# Nanobody designs against an SCP2 domain protein

The target was the SCP2 sterol-binding domain-containing protein from Candidatus Binatus sp.

Target sequence: MTAIADMPVRLADGSTSGLASIVQQFLEQQLADSASRRRRAGRLHGRLGLTATDYRASVTVDFRGDQIAVCDGSAEPLDASIAGTYRSLTELLQGRSNPLIEHLRGRLKVTSRLRNLFLPLRVHRLMKLARDGAR

Starting nanobody, numbered sequentially along the chain: QVQLQESGGGLVQAGGSLRLSCAASGSLSSNDLLGWYRQAPGKQRELLASILGGSLIGYADSVKDRFTISRDNAKNTVYLQINSLKPEDTAVYYCNSRKDDDDGGTETYWGQGTQVTVSS

Computed backbone of the complex, before any changes:
């Protein structure tokens, strides 16, 4: 029995920003009560940058398969990034918006490496599943 | 099931342009990753460009400034505009579809390819 049954979400050492703490707490809460959500999170690999443009703050969410690490700043190399206002990012983290649609609408700026283009969609699906499957 | 058919290849002079098309026979969803690859004789197949959800696009560094991928959902077709062609772009060009689902599975479909030949 390995990390698939337990998906820790950890703040990296020295990460003290409010954005990093909020992201870590959201992900921890979303994964805590469902083995299915933890298994889906375990299939994600790559570094996702999140930038709150109105606060000029960035964090990196590093999906490692056996754990998720959240750190301040942009920890290059990124597989994908999502930039927008703090409110737009929190709506995304709540599973209330699709980053590809919001990118098309100009509310979010989404980029992704060619070899990991699914990452923003898979993260969205994870956040949406957590919201819809809270029961 | 998706079947993919490329067209639009041919012989072109260096510096010229072509527009490749990839028509799908089945339904393409907005969640399908559509891509273009090429393979020159004696070389490995190379990923050139992909598009997801009609808005998220990635390019290989080798073609980033010369190639443009796009999708027409009404025609169930993906395109690759290839500009400023060089003899080194001579290859068979393939369309590819990858379906990703909530269970982490992916299904991959390939077209038959279309030949692009660039003369000096």
């Amino acid at each position: 029995m390995t990390a698939i049954a337990d998906m820790p979400v950890r703040l990296a050492d020295g990460s003290t920003s409010g954005l990093a703490s909020i992201v870590q707490q959201f992900l921890e809460q979303q994964l805590a009560d469902s083995a299915s959500r933890r298994r889906r999170a375990g299939r994600l690999h790559g570094r996702l940058g999140l930038t709150a443009t109105d606060y000029r703050a960035s964090v990196t969410v590093d999906f490692r398969g056996d754990q998720i690490a959240v750190c301040d700043g942009s920890a290059e190399p990124l597989d994908a990034s999502i930039a927008g206002t703090y409110r737009s990012l929190t709506e995304l983290l709540q599973g209330r918006s699709n980053p590809l649609i919001e990118h098309l609408r100009g509310r979010l700026k989404v980029t992704s490496r060619l070899r990991n283009l699914f990452l923003p969609l898979r993260v969205h699906r994870l956040m949406k599943l957590a919201r819809d499957g809270a029961r | 099931q998706v079947q993919l058919q490329e067209s639009g290849g041919g012989l072109v002079q260096a510096g010229g342009s072509l527009r490749l098309s990839c028509a799908a026979s089945g339904s393409l969803s907005s969640n399908d990753l559509l891509g273009w690859y090429r393979q020159a004789p004696g070389k490995q197949r190379e990923l050139l460009a992909s598009i997801l959800g009609g808005s998220l696009i990635g390019y290989a560094d080798s073609v980033k400034d010369r190639f443009t991928i796009s999708r027409d959902n009404a025609k169930n077709t993906v395109y690759l505009q290839i500009n400023s062609l060089k003899p080194e772009d001579t290859a068979v060009y393939y369309c590819n579809s990858r379906k990703d689902d909530d269970d982490g599975g992916t299904e991959t479909y390939w077209g038959q390819g279309t030949q692009v030949t660039v003369s000096s």

Every structure and binding outcome here was computed, and none was measured.

## 1. L56F/G58Y

In the binder's CDR2, L56 packed against target L100, V110, T111, S112, L117 and P120, while G58 grazed target L114 and L117. The predicted change in binding for L56F/G58Y was a large decrease from the starting design. No reliable complex emerged, possibly because the aromatic rings crowded a closely fitted surface.

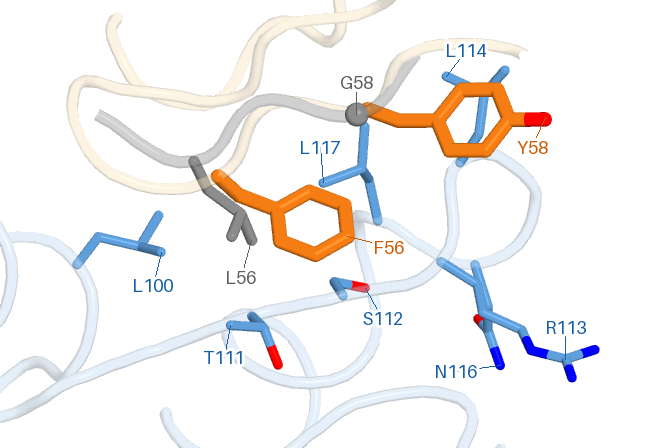
L56F/G58Y near target L100, S112, L114 and L117, with old side chains in gray, new ones in orange and target residues in blue. Only one of the repeated predictions is pictured each time, with dashes for its possible hydrogen bonds; only those that persist from model to model count as bonds in the text.

## 2. L33D/G58N/Y59S

CDR1 residue L33 rested on target L117 and F118, and CDR2 residues G58 and Y59 both brushed target L114. Upon L33D/G58N/Y59S, the complex was predicted to form much less readily. Its geometry was uncertain. Burying an aspartate against hydrophobic residues was a plausible cost, although the three mutations were not separated.

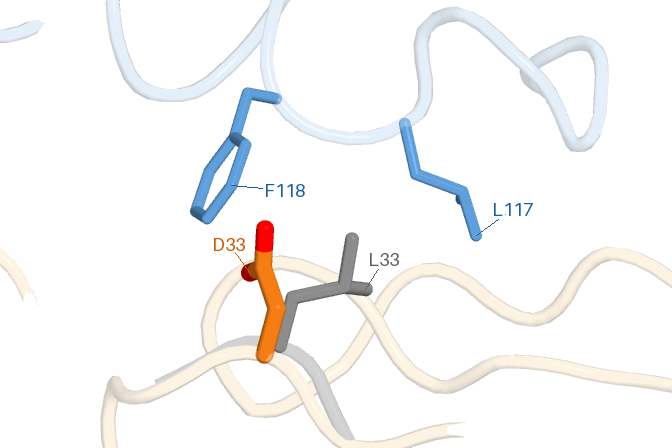
L33D beside target L117 and F118.

## 3. D100H/D102N

In CDR3, D100 packed on target F118, formed salt bridges with target R122 and R125, and hydrogen-bonded to R125 through its backbone. The backbone of D102 bonded to target R40. As a result of D100H/D102N, predicted affinity fell sharply, and no dependable binding mode was found. Removing negative charge from an arginine-rich site, particularly the salt bridges of D100, may have been responsible.

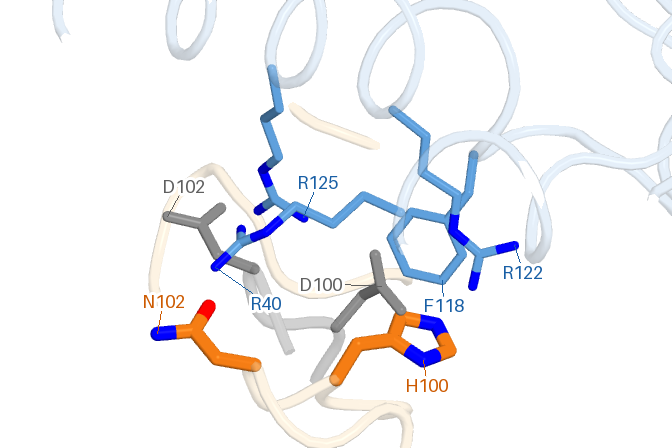
D100H/D102N with target R40, F118, R122 and R125.

## 4. S50W/I57F/D100Y

CDR2 residues S50 and I57 lay at the fringe of target L117, also grazing target L114 and S112, respectively. D100 paired with target R122 and R125. For the S50W/I57F/D100Y variant, modelled binding deteriorated greatly. The nanobody could not be placed with confidence. Tyrosine cannot form the aspartate's salt bridges, and the added CDR2 bulk may also have interfered.

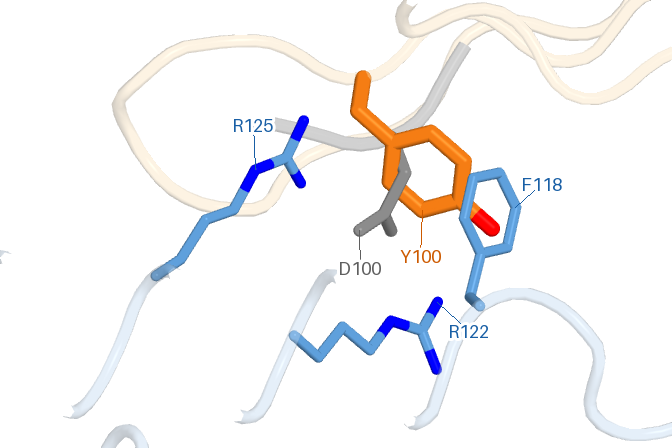
D100Y among target F118, R122 and R125.

## 5. G58Q/D102H

Binder G58 made only slight contact with target L114 and L117, and D102 had a backbone hydrogen bond to target R40. Introduced into the binder, G58Q/D102H gave a severely compromised predicted affinity, with no well-defined complex. Every design that enlarged position 58 had so far fared poorly, which suggested limited room, though each carried other mutations.

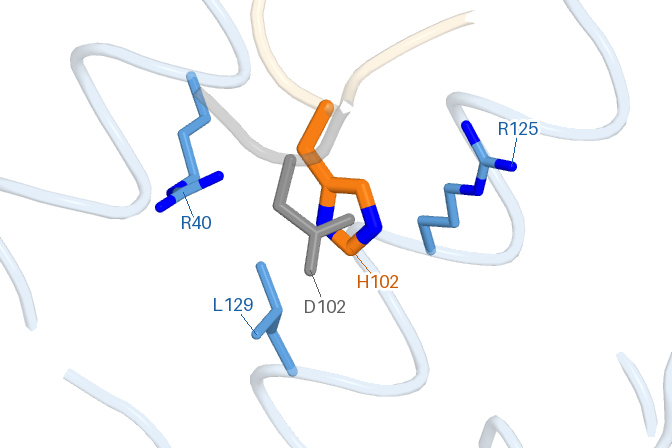
D102H near target R40, R125 and L129.

## 6. D100G/D102R/G104F

Within CDR3, D100 engaged target F118, R122 and R125, D102 bonded to target R40, and G104 skimmed target R43. In terms of predicted binding, D100G/D102R/G104F was a long step backward from the current lead, still the starting design. The binding mode was unresolved. Deleting the salt bridges while bringing an arginine toward the target's own arginines probably made the electrostatics unfavorable.

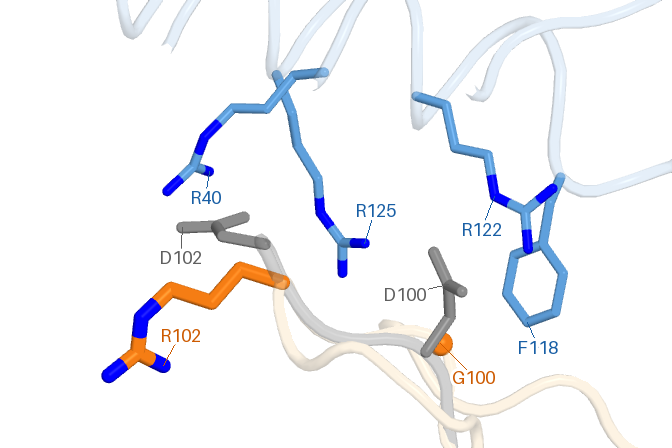
D100G/D102R alongside target R40, F118, R122 and R125.

## 7. L33I/S50W

Binder L33 packed against target L117 and F118, and S50 lightly touched target L114 and L117. The computed effect of L33I/S50W was a large loss of binding, without a trustworthy pose. Isoleucine preserved hydrophobicity but altered branching, while tryptophan added considerable volume. The bulk at position 50, shared with design 4, seemed the likelier cause.

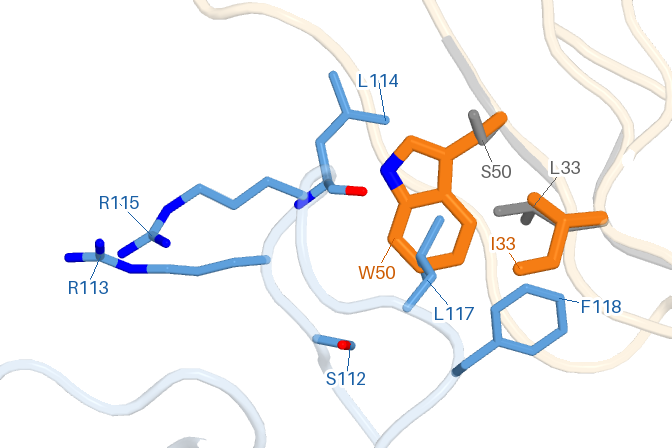
L33I/S50W near target S112, L114, L117 and F118.

## 8. N31G

CDR1 residue N31 lay against target L121. With N31G, the complex was predicted to form about as readily as before, and the starting design remained the current lead. Glycine only grazed target F118 and L121, so the asparagine's packing apparently contributed little.

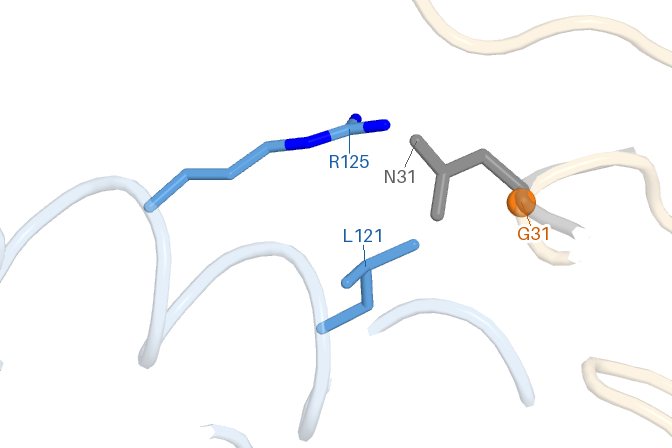
N31G next to target L121 and R125.

## 9. L33A/D102L

Binder L33 contacted target L117 and F118, while D102 reached target R40 through its backbone. As a result of L33A/D102L, predicted affinity rose substantially, and this design became the current lead.

A33 still packed on target F118, and binder L52 gained contact with target L117. L102 kept the backbone bond to R40, which required no acidic side chain. Binder R98 also no longer sat close to the like-charged target R122. The smaller alanine may have let the surfaces settle into a better fit, but neither mutation was tested alone.

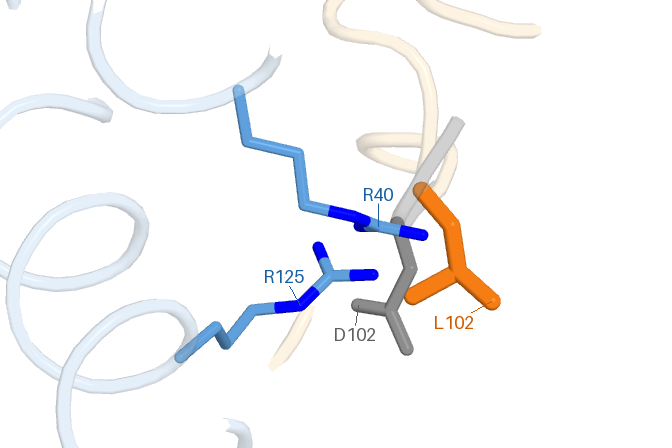
D102L with target R40 and R125.

## 10. S30D/Y59K/D101N

Binder S30 (CDR1), Y59 (CDR2) and D101 (CDR3) made marginal contact with target L100, L114 and R125, respectively. For the S30D/Y59K/D101N variant, modelled binding persisted essentially unchanged, and the mutations were not carried forward. The new residues grazed the same partners, with D30 also brushing target I101. These positions seemed too peripheral for the charge changes to matter much.

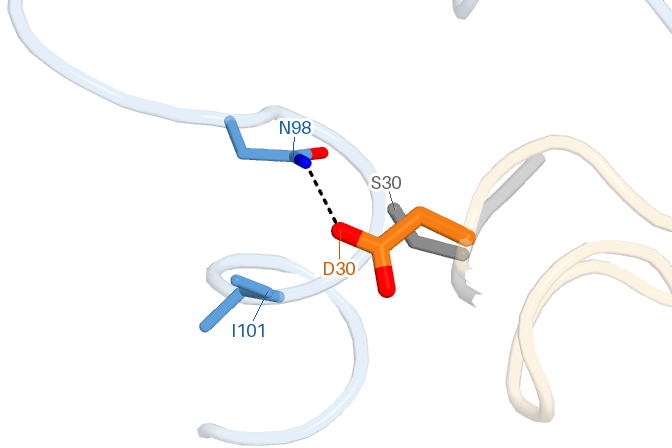
S30D near target N98 and I101.

## 11. S30A/S55E

Binder S30 skimmed target L100. In the current lead, CDR2 residue S55 hydrogen-bonded to the backbone of target L100 and packed on target L104. Introducing S30A/S55E gave a predicted affinity that was greatly reduced.

A30 remained peripheral. E55 still touched L104 but lacked the hydrogen bond, while binder L52 lost target L121 and binder L56 lost target P120. A long, charged side chain beside the target's leucines probably disturbed CDR2 packing, although S30A was not excluded as a contributor.

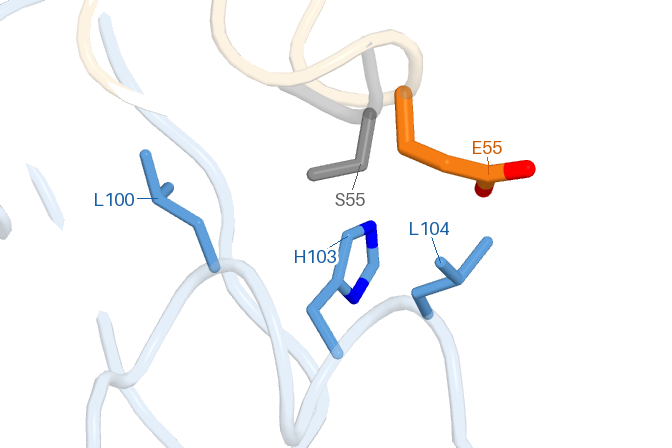
S55E beside target L100, H103 and L104.

## 12. L56F/G105S

Binder L56 nestled among target L100, V110, T111, S112, L117 and P120, and CDR3 residue G105 grazed target R122. In predicted binding, L56F/G105S fell far behind the current lead and yielded no convincing complex. Since L56F also featured in design 1, the site plausibly suited leucine's shape better than a rigid ring.

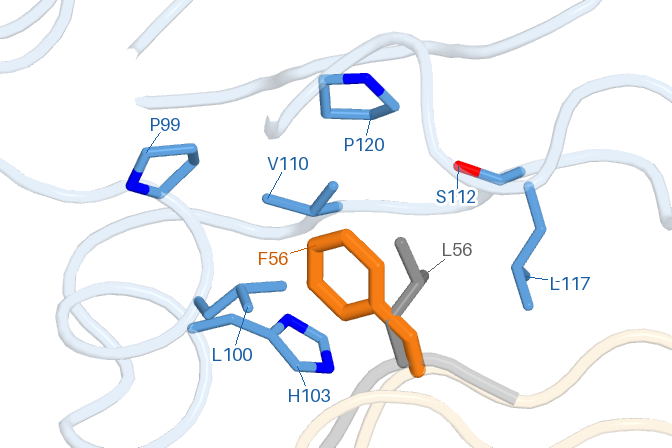
L56F surrounded by target L100, H103, V110, S112, L117 and P120.

## 13. G58A

Binder G58 had only glancing contact with target S112, L114 and L117. The predicted change in binding for G58A was an increase, making it the current lead, with L33A/D102L retained.

The new methyl group packed on target L114, although binder L56 lost contact with target P120. Alanine probably filled a small hydrophobic gap, one that may have been too tight for the tyrosine, asparagine and glutamine tried earlier.

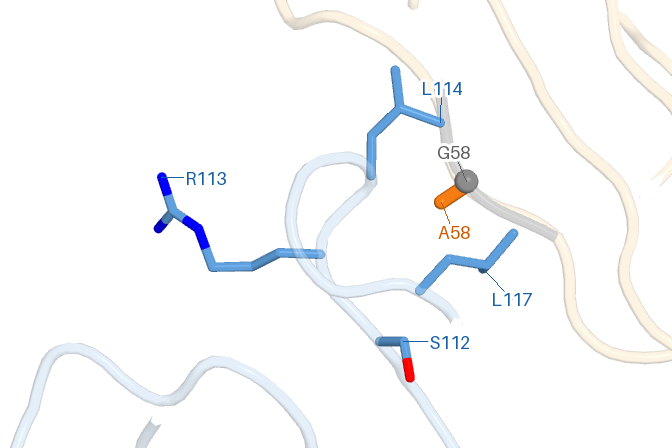
G58A facing target S112, R113, L114 and L117.

## 14. N31G/S55T/G104I

Binder N31 packed on target L121, S55 packed on target L104, and G104 brushed target R122. Upon N31G/S55T/G104I, the complex was predicted to form more readily, and all three mutations joined the current lead.

T55 packed against target L100, H103 and L104. G31 grazed target F118, L121 and R125, and I104 had no persistent target contact. Binder L102 gained packing on target R122 and a backbone hydrogen bond to target R43. Threonine's extra methyl group offered a plausible explanation, as N31G had been neutral alone, but G104I might also have helped by reshaping CDR3.

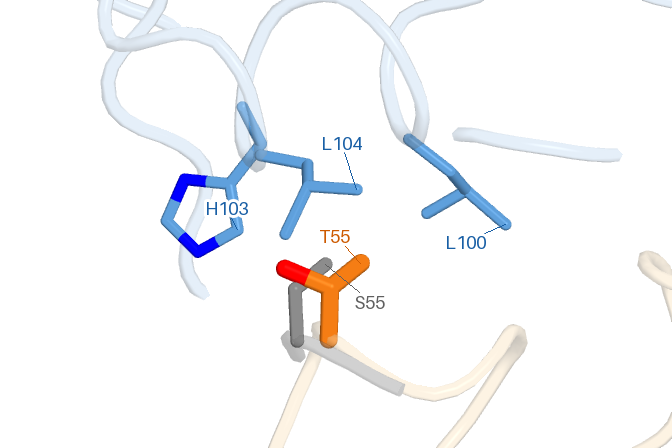
S55T against target L100, H103 and L104.

## 15. T55F/D100W

Binder T55 sat against target L100, H103 and L104. D100 packed on target F118 and R122, with salt bridges to R122 and R125 and a backbone bond to R125. As a result of T55F/D100W, expected affinity dropped steeply, and the binder's placement became uncertain. As in every earlier replacement of D100, the acidic group was removed. Phenylalanine may also have been too large for position 55.

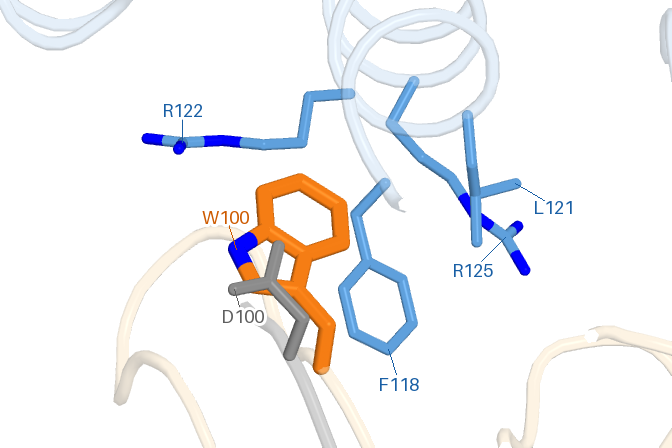
D100W with target F118, L121, R122 and R125.

## 16. L56K/R98L

Binder L56 contacted target L100, V110, T111 and L117, and CDR3 residue R98 rested on target F118. For the L56K/R98L variant, computed binding worsened considerably, with no credible pose. Lysine would have placed a charge in a largely nonpolar site, and leucine may not have reproduced the arginine's packing on F118.

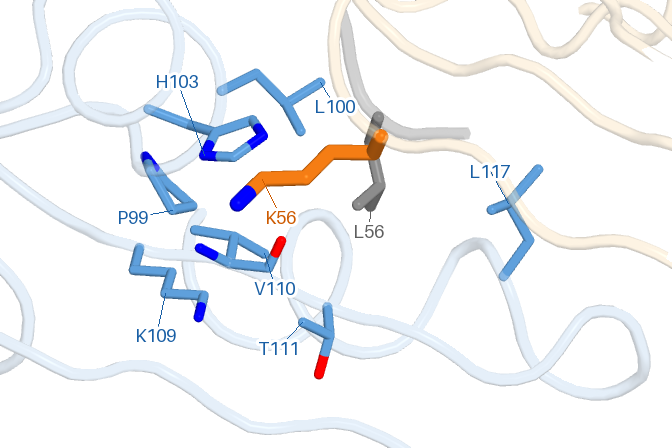
L56K near target L100, K109, V110, T111 and L117.

## 17. L52M/L56P/T106A

CDR2 residue L52 packed on target L100, L117, F118 and L121, and L56 on target L100, V110, T111 and L117. CDR3 residue T106 grazed target R122. Introduced together, L52M/L56P/T106A gave a much weaker predicted affinity and no settled binding mode. Both central leucines were altered at once, and proline may also have distorted the CDR2 backbone.

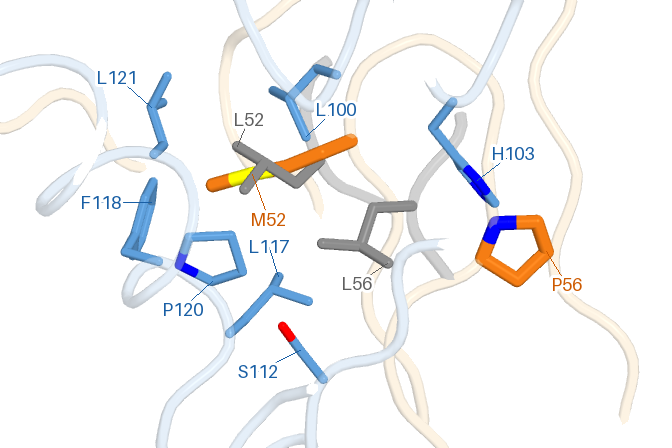
L52M/L56P amid target L100, H103, L117, F118, P120 and L121.

## The final design and what the target favored

Design 14 was the best overall, carrying N31G/L33A/S55T/G58A/D102L/G104I. Its interface was modelled with confidence, and its predicted binding was far better than that of the starting nanobody.

Final sequence: QVQLQESGGGLVQAGGSLRLSCAASGSLSSGDALGWYRQAPGKQRELLASILGGTLIAYADSVKDRFTISRDNAKNTVYLQINSLKPEDTAVYYCNSRKDDLDIGTETYWGQGTQVTVSS

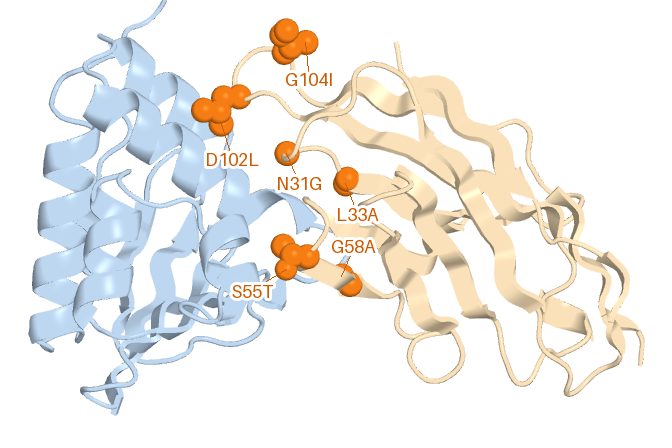
The whole final complex, with the target in pale blue, the binder in pale orange and side chains that differ from the start as orange spheres.

The predictions favored closely fitting aliphatic side chains on the target's hydrophobic face. Binder L52 and L56 covered target L100 and L117, with L52 extending to helical F118 and L121, and L56 to the strand at V110 and T111. Framework L47 and A58 met the target's loop residue L114, while A33 and R98 rested on target F118. Small residues suited positions 33, 55 and 58, although only G58A was shown to help on its own.

At the target's arginine-rich patch, the predictions favored retaining D100 for its salt bridges to target R122 and R125. The final design also paired D103 with target R40 and R43. Position 102 needed no charge, as leucine packed on target R40, R122 and R125 and kept a backbone hydrogen bond. Positions 30, 31, 59 and 101 appeared tolerant.

With the caveat that these mutations came in combinations, the predictions argued against replacing D100 or L56, adding bulk at positions 50, 55 or 58, and placing charges on the hydrophobic face at 33, 55 or 56.